Target, a bacterial Rieske domain-containing protein: MKKIAKIDEIPRNGSKLVMINNKPIALFNLEGRIIAWDNRCPHRGASLADSHISEDIIQCKFHLWEFDTHSECSVANPAIKIKSYPIELKDGYVLLDEKITSDL

Starting binder, a nanobody (VHH): QVQLQESGGGLVQAGGSLRLSCTVSGRTDSTYLLGWFRQAAGKGREFVAAMGWDSDYTYHTDSVKGRFTISKDSAKNTMYLQMNSLKPEDTAVYYCAHSKYYSGPVKEEYYKNWGQGTQVTVSS

The two are predicted to dock like this:
Amino acid sequence: MKKIAKIDEIPRNGSKLVMINNKPIALFNLEGRIIAWDNRCPHRGASLADSHISEDIIQCKFHLWEFDTHSECSVANPAIKIKSYPIELKDGYVLLDEKITSDL
Amino acid sequence: QVQLQESGGGLVQAGGSLRLSCTVSGRTDSTYLLGWFRQAAGKGREFVAAMGWDSDYTYHTDSVKGRFTISKDSAKNTMYLQMNSLKPEDTAVYYCAHSKYYSGPVKEEYYKNWGQGTQVTVSS
């Protein structure tokens, strides 16, 4: 497990972009729940870290696609899924399995 | 190691209620998720509900929202699924599961520890 961010570096209802093995991973703080997504919007590759962020919805700024933060898929078309990463929270840090990042 | 055991399954008429219990032992102090999944005969296992053990997070799949409620009693290391207004399509083996990951509550592959399952049968 690799420390990829401190939890307190991720603003509430905000995001932090981290680079792991040259892959951009968006970390979102959803009212205290932390999730990790591939930063590329599935539609046109826009940066999801720049999205409008709420507890239940992340809305891509360009073309305004909405993604459900629980099911991790497009609201309008659930067959369109976000690539997300399993993370652990320990001792104030966000941890990611390095084996998973080597598969990016 | 985390160990999970379900109880509370049974046979009930449509419109009835059941409460499932999941007792958790061997837990670490890491932040984690607990979930309920179900598997009907001849079908894949599907997500029902999840909760954060050390948070107020809960999430229920749309087909059970308003009818099922996930909850916990931390003193007893027990998670519950209160199932009301049961329908024949709720008939399944129900599993509780533990994920050390804080993300991906609906992703079955993130849950590494599973109970043995408890059968719920809803008759019409």

The target site comprises strand residues Arg33 to Ala36, Glu72 and Glu88 to Lys90, and loop residues His70, Ser71 and Ser84 to Ile87. The nanobody, numbered sequentially rather than by an antibody scheme, meets it through CDR2 (Tyr57, Tyr59) and CDR3 (between Lys100 and Tyr110). Every structure and binding effect described here is a computational prediction, not a measurement. Each round alters the reference, the best binder so far, and is compared with it.

In round 1, the variant with arginine in place of Gly104 and tyrosine in place of Lys107 loses much of its predicted affinity. In the reference, Gly104 grazes target Glu72, while Lys107 forms a salt bridge with that glutamate and a hydrogen bond to target Ser84. The variant has no reliable pose, and the two CDR3 substitutions cannot be judged separately.

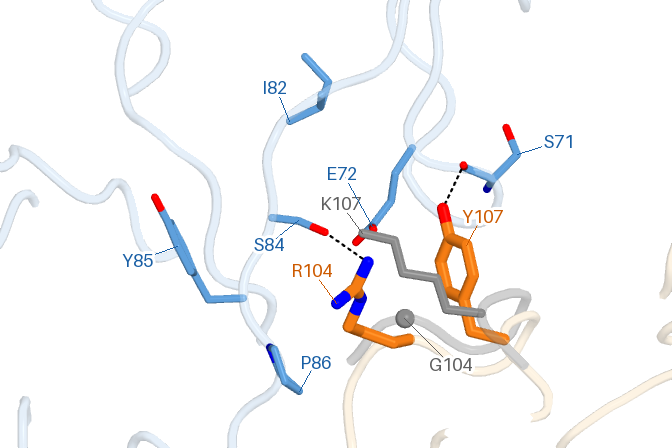
Arginine at 104 and tyrosine at 107 near target Glu72 and Ser84, with old side chains gray, new ones orange and target residues blue. These views use one predicted model apiece and draw its polar contacts as dashes; the text goes by what most predictions agree on, which may be fewer bonds.

Round 2 puts lysine in place of Tyr101 and valine in place of Tyr110; predicted binding is diminished. Lys101 still lies against target Pro86, Ile87 and Glu88, but Val110 gives up the tyrosine's packing on Pro86, and binder Ser103 loses its hydrogen bond to the target Tyr85 backbone. Aromatic rings stack well on proline, so either missing ring could matter.

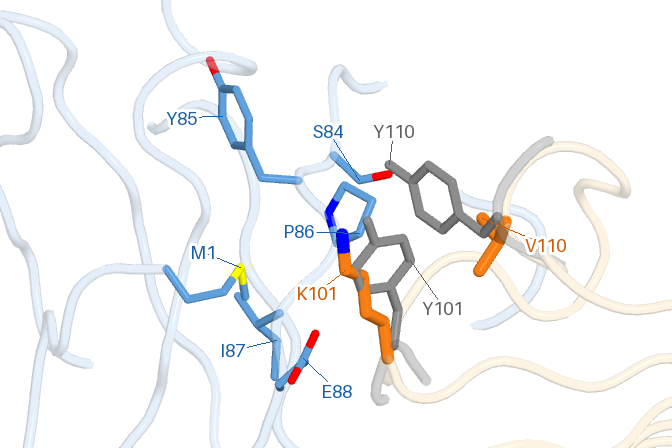
Lysine at 101 and valine at 110 with target Pro86, Ile87 and Glu88.

With tyrosine in place of Asp54 in round 3, the binder is predicted to bind more tightly. Neither side chain at this CDR2 position touches the target consistently, so the contacts do not explain the gain. The variant becomes the reference.

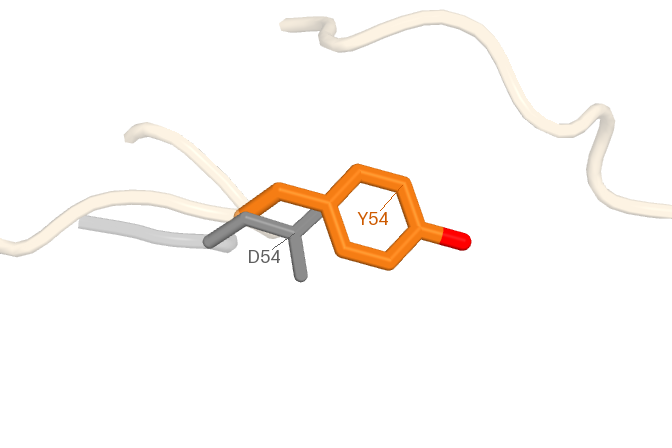
Tyrosine in place of Asp54, with no target residue close enough to be drawn.

In round 4, alanine in place of Tyr102 is expected to leave the binder better able to bind. Alanine keeps the main-chain hydrogen bond with target Ile87 and the packing on Leu89, but not the contact with Arg33. Binder Ser103 gains packing on target Ile35, although binder Thr31 loses a main-chain bond with Leu89 and Lys107 its salt bridge. CDR3 may settle more comfortably without the tyrosine ring. Ala102 is carried forward.

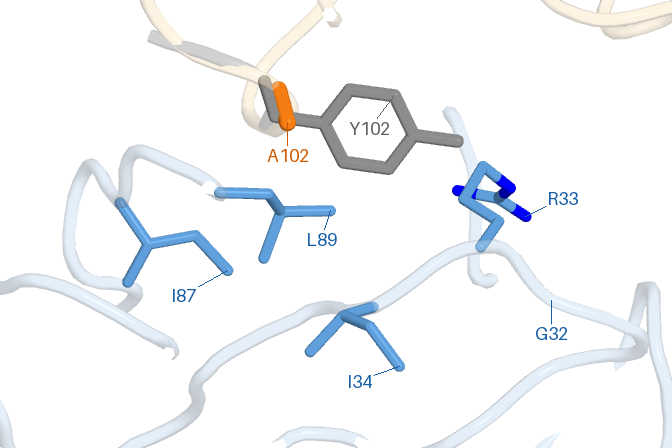
Alanine in place of Tyr102 beside target Arg33, Ile87 and Leu89.

Glutamate in place of Gly104, in round 5, probably leaves the binder far more weakly bound, as modelled. No dependable pose emerges. Repulsion from the neighbouring target Glu72 is possible, but so is a need for glycine's small size or backbone freedom.

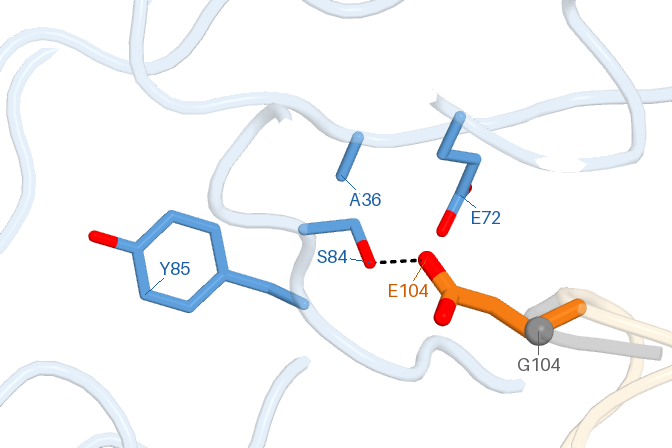
Glutamate in place of Gly104 near target Glu72, Ser84 and Tyr85.

In round 6, the variant with alanine in place of Tyr59 suffers a large loss of computed affinity. The tyrosine rests against target His70, which alanine scarcely reaches. Ring-to-ring packing here seems to be an important support for CDR2.

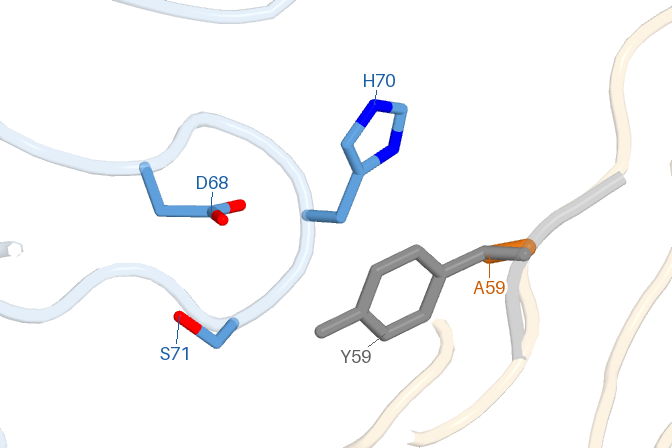
Alanine in place of Tyr59 near target His70 and Ser71.

Round 7 puts tyrosine in place of Ser103; predicted binding is greatly diminished. The serine nestles against target Ile35 and Ile87 and hydrogen-bonds to the backbone of Tyr85 and Ile87. The variant cannot be placed with confidence, suggesting that an aromatic ring is too large for this niche.

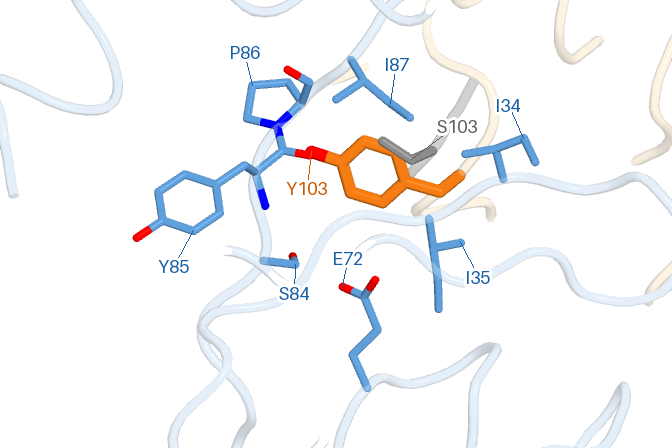
Tyrosine in place of Ser103 among target Ile35, Tyr85 and Ile87.

With lysine in place of Pro105 and serine in place of Tyr110 in round 8, the binder appears in the model to bind far less tightly. Pro105 only brushes target His70, whereas Tyr110 covers target Pro86. The variant's pose is unresolved. Loss of the proline's hold on loop shape, of the aromatic contact, or of both could be responsible.

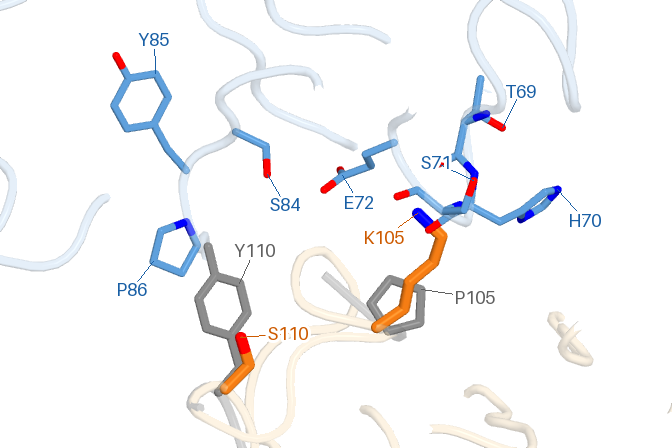
Lysine at 105 and serine at 110, laid onto the reference pose, with target His70 and Pro86.

In round 9, leucine in place of Gly104 is predicted to leave the binder much less able to bind. Leucine packs on target Tyr85 and Pro86, and binder Thr31 regains its bond with target Leu89. However, binder Ser103 leaves target Ile35, and binder Val106 leaves target Ser71. Since an uncharged residue also fares badly, the likelier problem at 104 is that a side chain disturbs the seating of the loop.

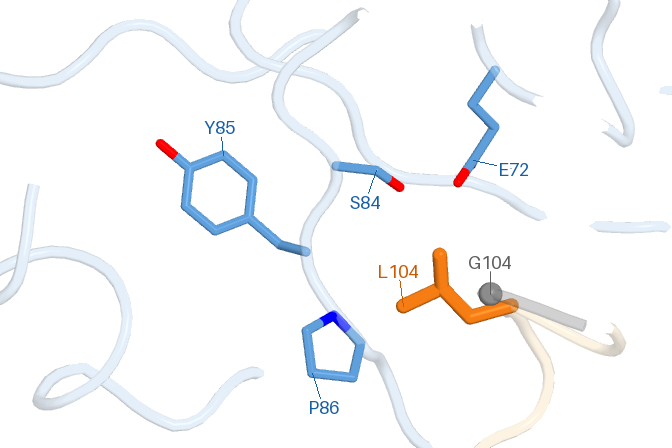
Leucine in place of Gly104 with target Glu72, Tyr85 and Pro86.

In round 10, glutamate in place of Gly104 and phenylalanine in place of Tyr110 probably leave the binder much more weakly bound, by prediction. Phenylalanine retains a ring that could cover target Pro86, but no credible pose is found. Glu104 behaves this way alone, so little is learned about phenylalanine.

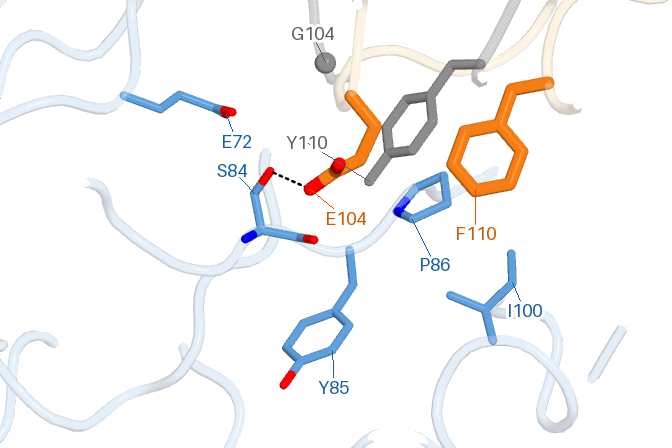
Glutamate at 104 and phenylalanine at 110 near target Glu72, Tyr85 and Pro86.

In round 11, the variant with arginine in place of Tyr57 loses predicted affinity heavily. The tyrosine packs on target Arg33 and His70 and hydrogen-bonds to the histidine. Arginine keeps only the Arg33 contact, bringing positive charges together. Binder Tyr59, Ser103 and Val106 also lose their packing on target His70, Ile35 and Ser71, respectively, suggesting that the disturbance spreads into CDR3.

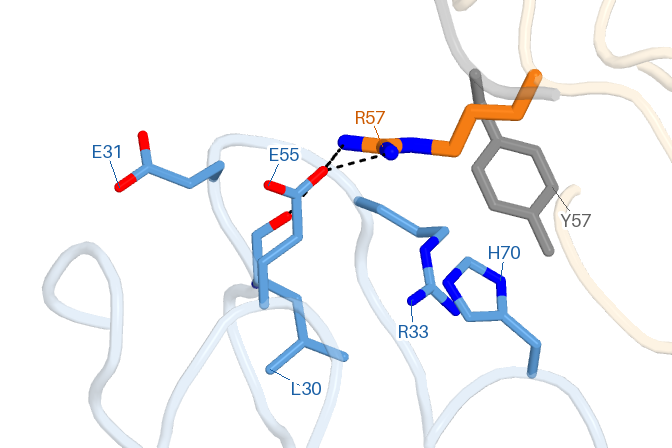
Arginine in place of Tyr57 beside target Arg33 and His70.

Round 12 puts asparagine in place of both Lys100 and Ser103; computed binding is enhanced. Asn100 gives up the lysine's salt bridge with target Glu88 and only skims that residue and Ile87. Asn103, still compact and polar, keeps the serine's packing on target Ile35 and Ile87 and its bonds to the backbone of Tyr85 and Ile87. The contacts reveal no clear source for the gain, and neither substitution can be credited alone. Both enter the reference.

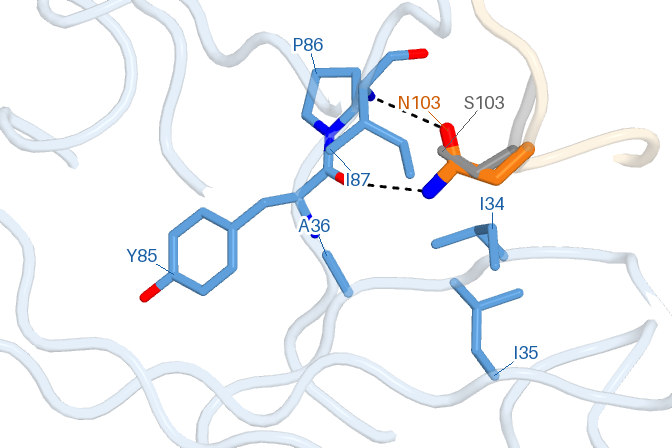
Asparagine in place of Ser103 among target Ile35, Tyr85 and Ile87.

With tyrosine in place of Lys107 and glutamine in place of Tyr110 in round 13, the binder is modelled as binding much less tightly. Lys107 by now only grazes target Glu72 and Ser84. Tyr107 packs on target Ser71 and bonds to its backbone, while Gln110 loses Pro86. The pose shifts, bringing binder Tyr32 onto target Arg33, Ile34 and Leu89, but pulling Ala102 from Ile87 and Leu89, and Asn103 from Ile35. The new contacts apparently cannot replace this CDR3 anchor.

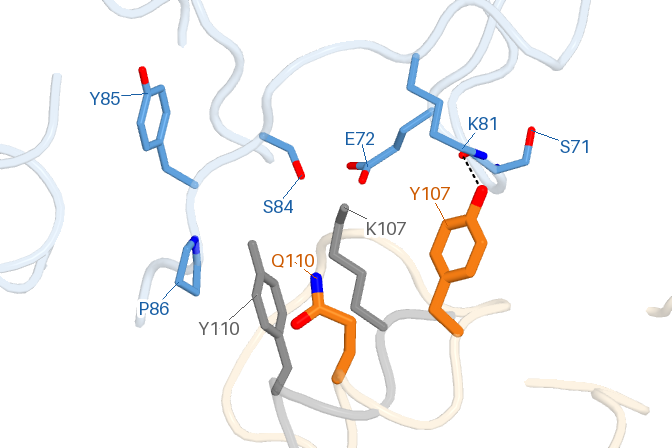
Tyrosine at 107 and glutamine at 110 with target Ser71, Glu72 and Pro86.

In round 14, histidine in place of Ala102 is expected to leave the binder about as able to bind. It keeps the main-chain bond with target Ile87 and the Leu89 contact, adds packing on Ile34 and Ile87, and bonds to the Ile34 backbone. Binder Asn103, however, loses target Ile35, which may offset these additions. A ring can thus be accommodated here, but the reference retains alanine.

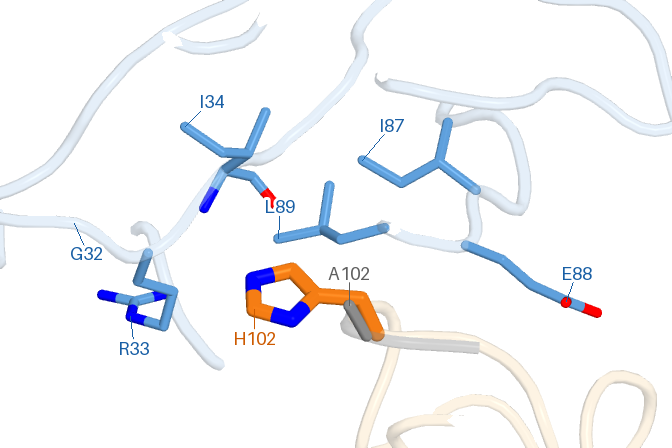
Histidine in place of Ala102 with target Ile34, Ile87 and Leu89.

In round 15, tyrosine in place of Asp29 and glycine in place of Ala102 probably leave the binder far less tightly bound, as computed. Asp29, in CDR1, forms a salt bridge with target Lys90 in the reference, whereas tyrosine makes no lasting contact. Glycine keeps the main-chain bond with target Ile87 but has no methyl group to lay on Leu89. Either loss may contribute.

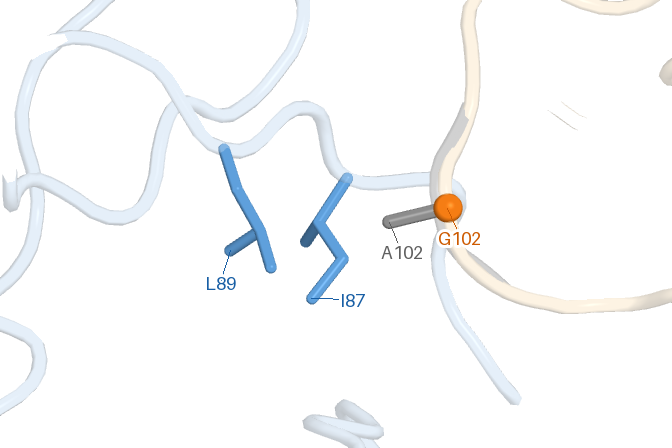
Glycine in place of Ala102 beside target Ile87 and Leu89.

In round 16, the variant with tryptophan in place of Tyr59 and proline in place of Tyr101 loses much predicted affinity. The tyrosines pack on target His70 and on target Pro86 to Glu88, respectively, and the variant has no trustworthy pose. Tryptophan may crowd the histidine, or proline may distort the backbone next to Ala102; the round does not distinguish these.

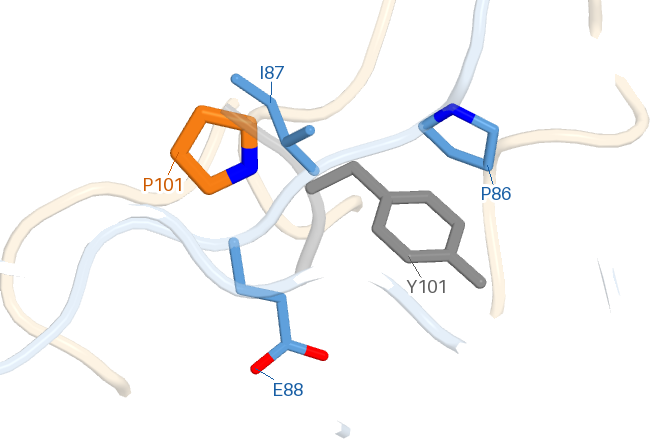
Proline in place of Tyr101, laid onto the reference pose, with target Pro86, Ile87 and Glu88.

The best design overall is that of round 12, carrying Tyr54, Asn100, Ala102 and Asn103. Its interface is modelled with confidence, and it is predicted to bind far better than the starting nanobody.

Final binder: QVQLQESGGGLVQAGGSLRLSCTVSGRTDSTYLLGWFRQAAGKGREFVAAMGWYSDYTYHTDSVKGRFTISKDSAKNTMYLQMNSLKPEDTAVYYCAHSNYANGPVKEEYYKNWGQGTQVTVSS

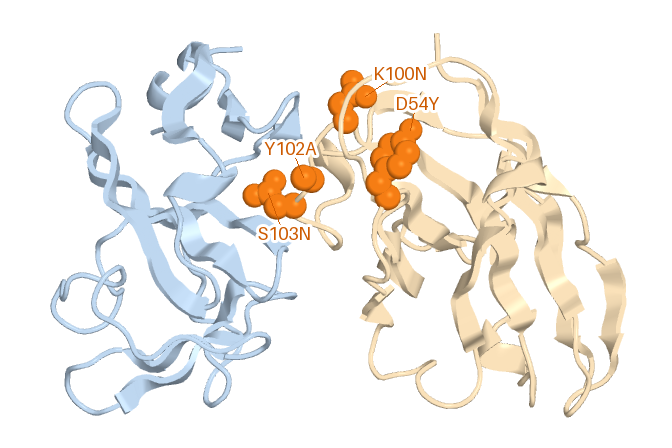
The whole final complex, with the target pale blue, the binder pale orange and side chains that differ from the start as orange spheres.

Against this target, the predictions favor a CDR3 anchored to the backbone of target Tyr85 and Ile87. Binder position 102 supplies main-chain pairing and packs on Leu89, with alanine or histidine preferred to tyrosine. Position 103 suits a small polar residue, serine or asparagine, and 104 is best left as glycine. In CDR2, the predictions favor tyrosines at 57 and 59 around target His70, and tyrosine at 54 helps for reasons that remain unclear.

Tyr101 and Tyr110 over target Pro86, Pro105 within the loop, and Asp29 opposite target Lys90 are prudent to keep, although each is changed only alongside another residue. The best design manages without the starting salt bridges to target Glu72 and Glu88. The predictions argue against bulk at 103, a side chain at 104, positive charge at 57 beside target Arg33, loss of the ring at 59, and new contacts that come at the cost of unseating CDR3.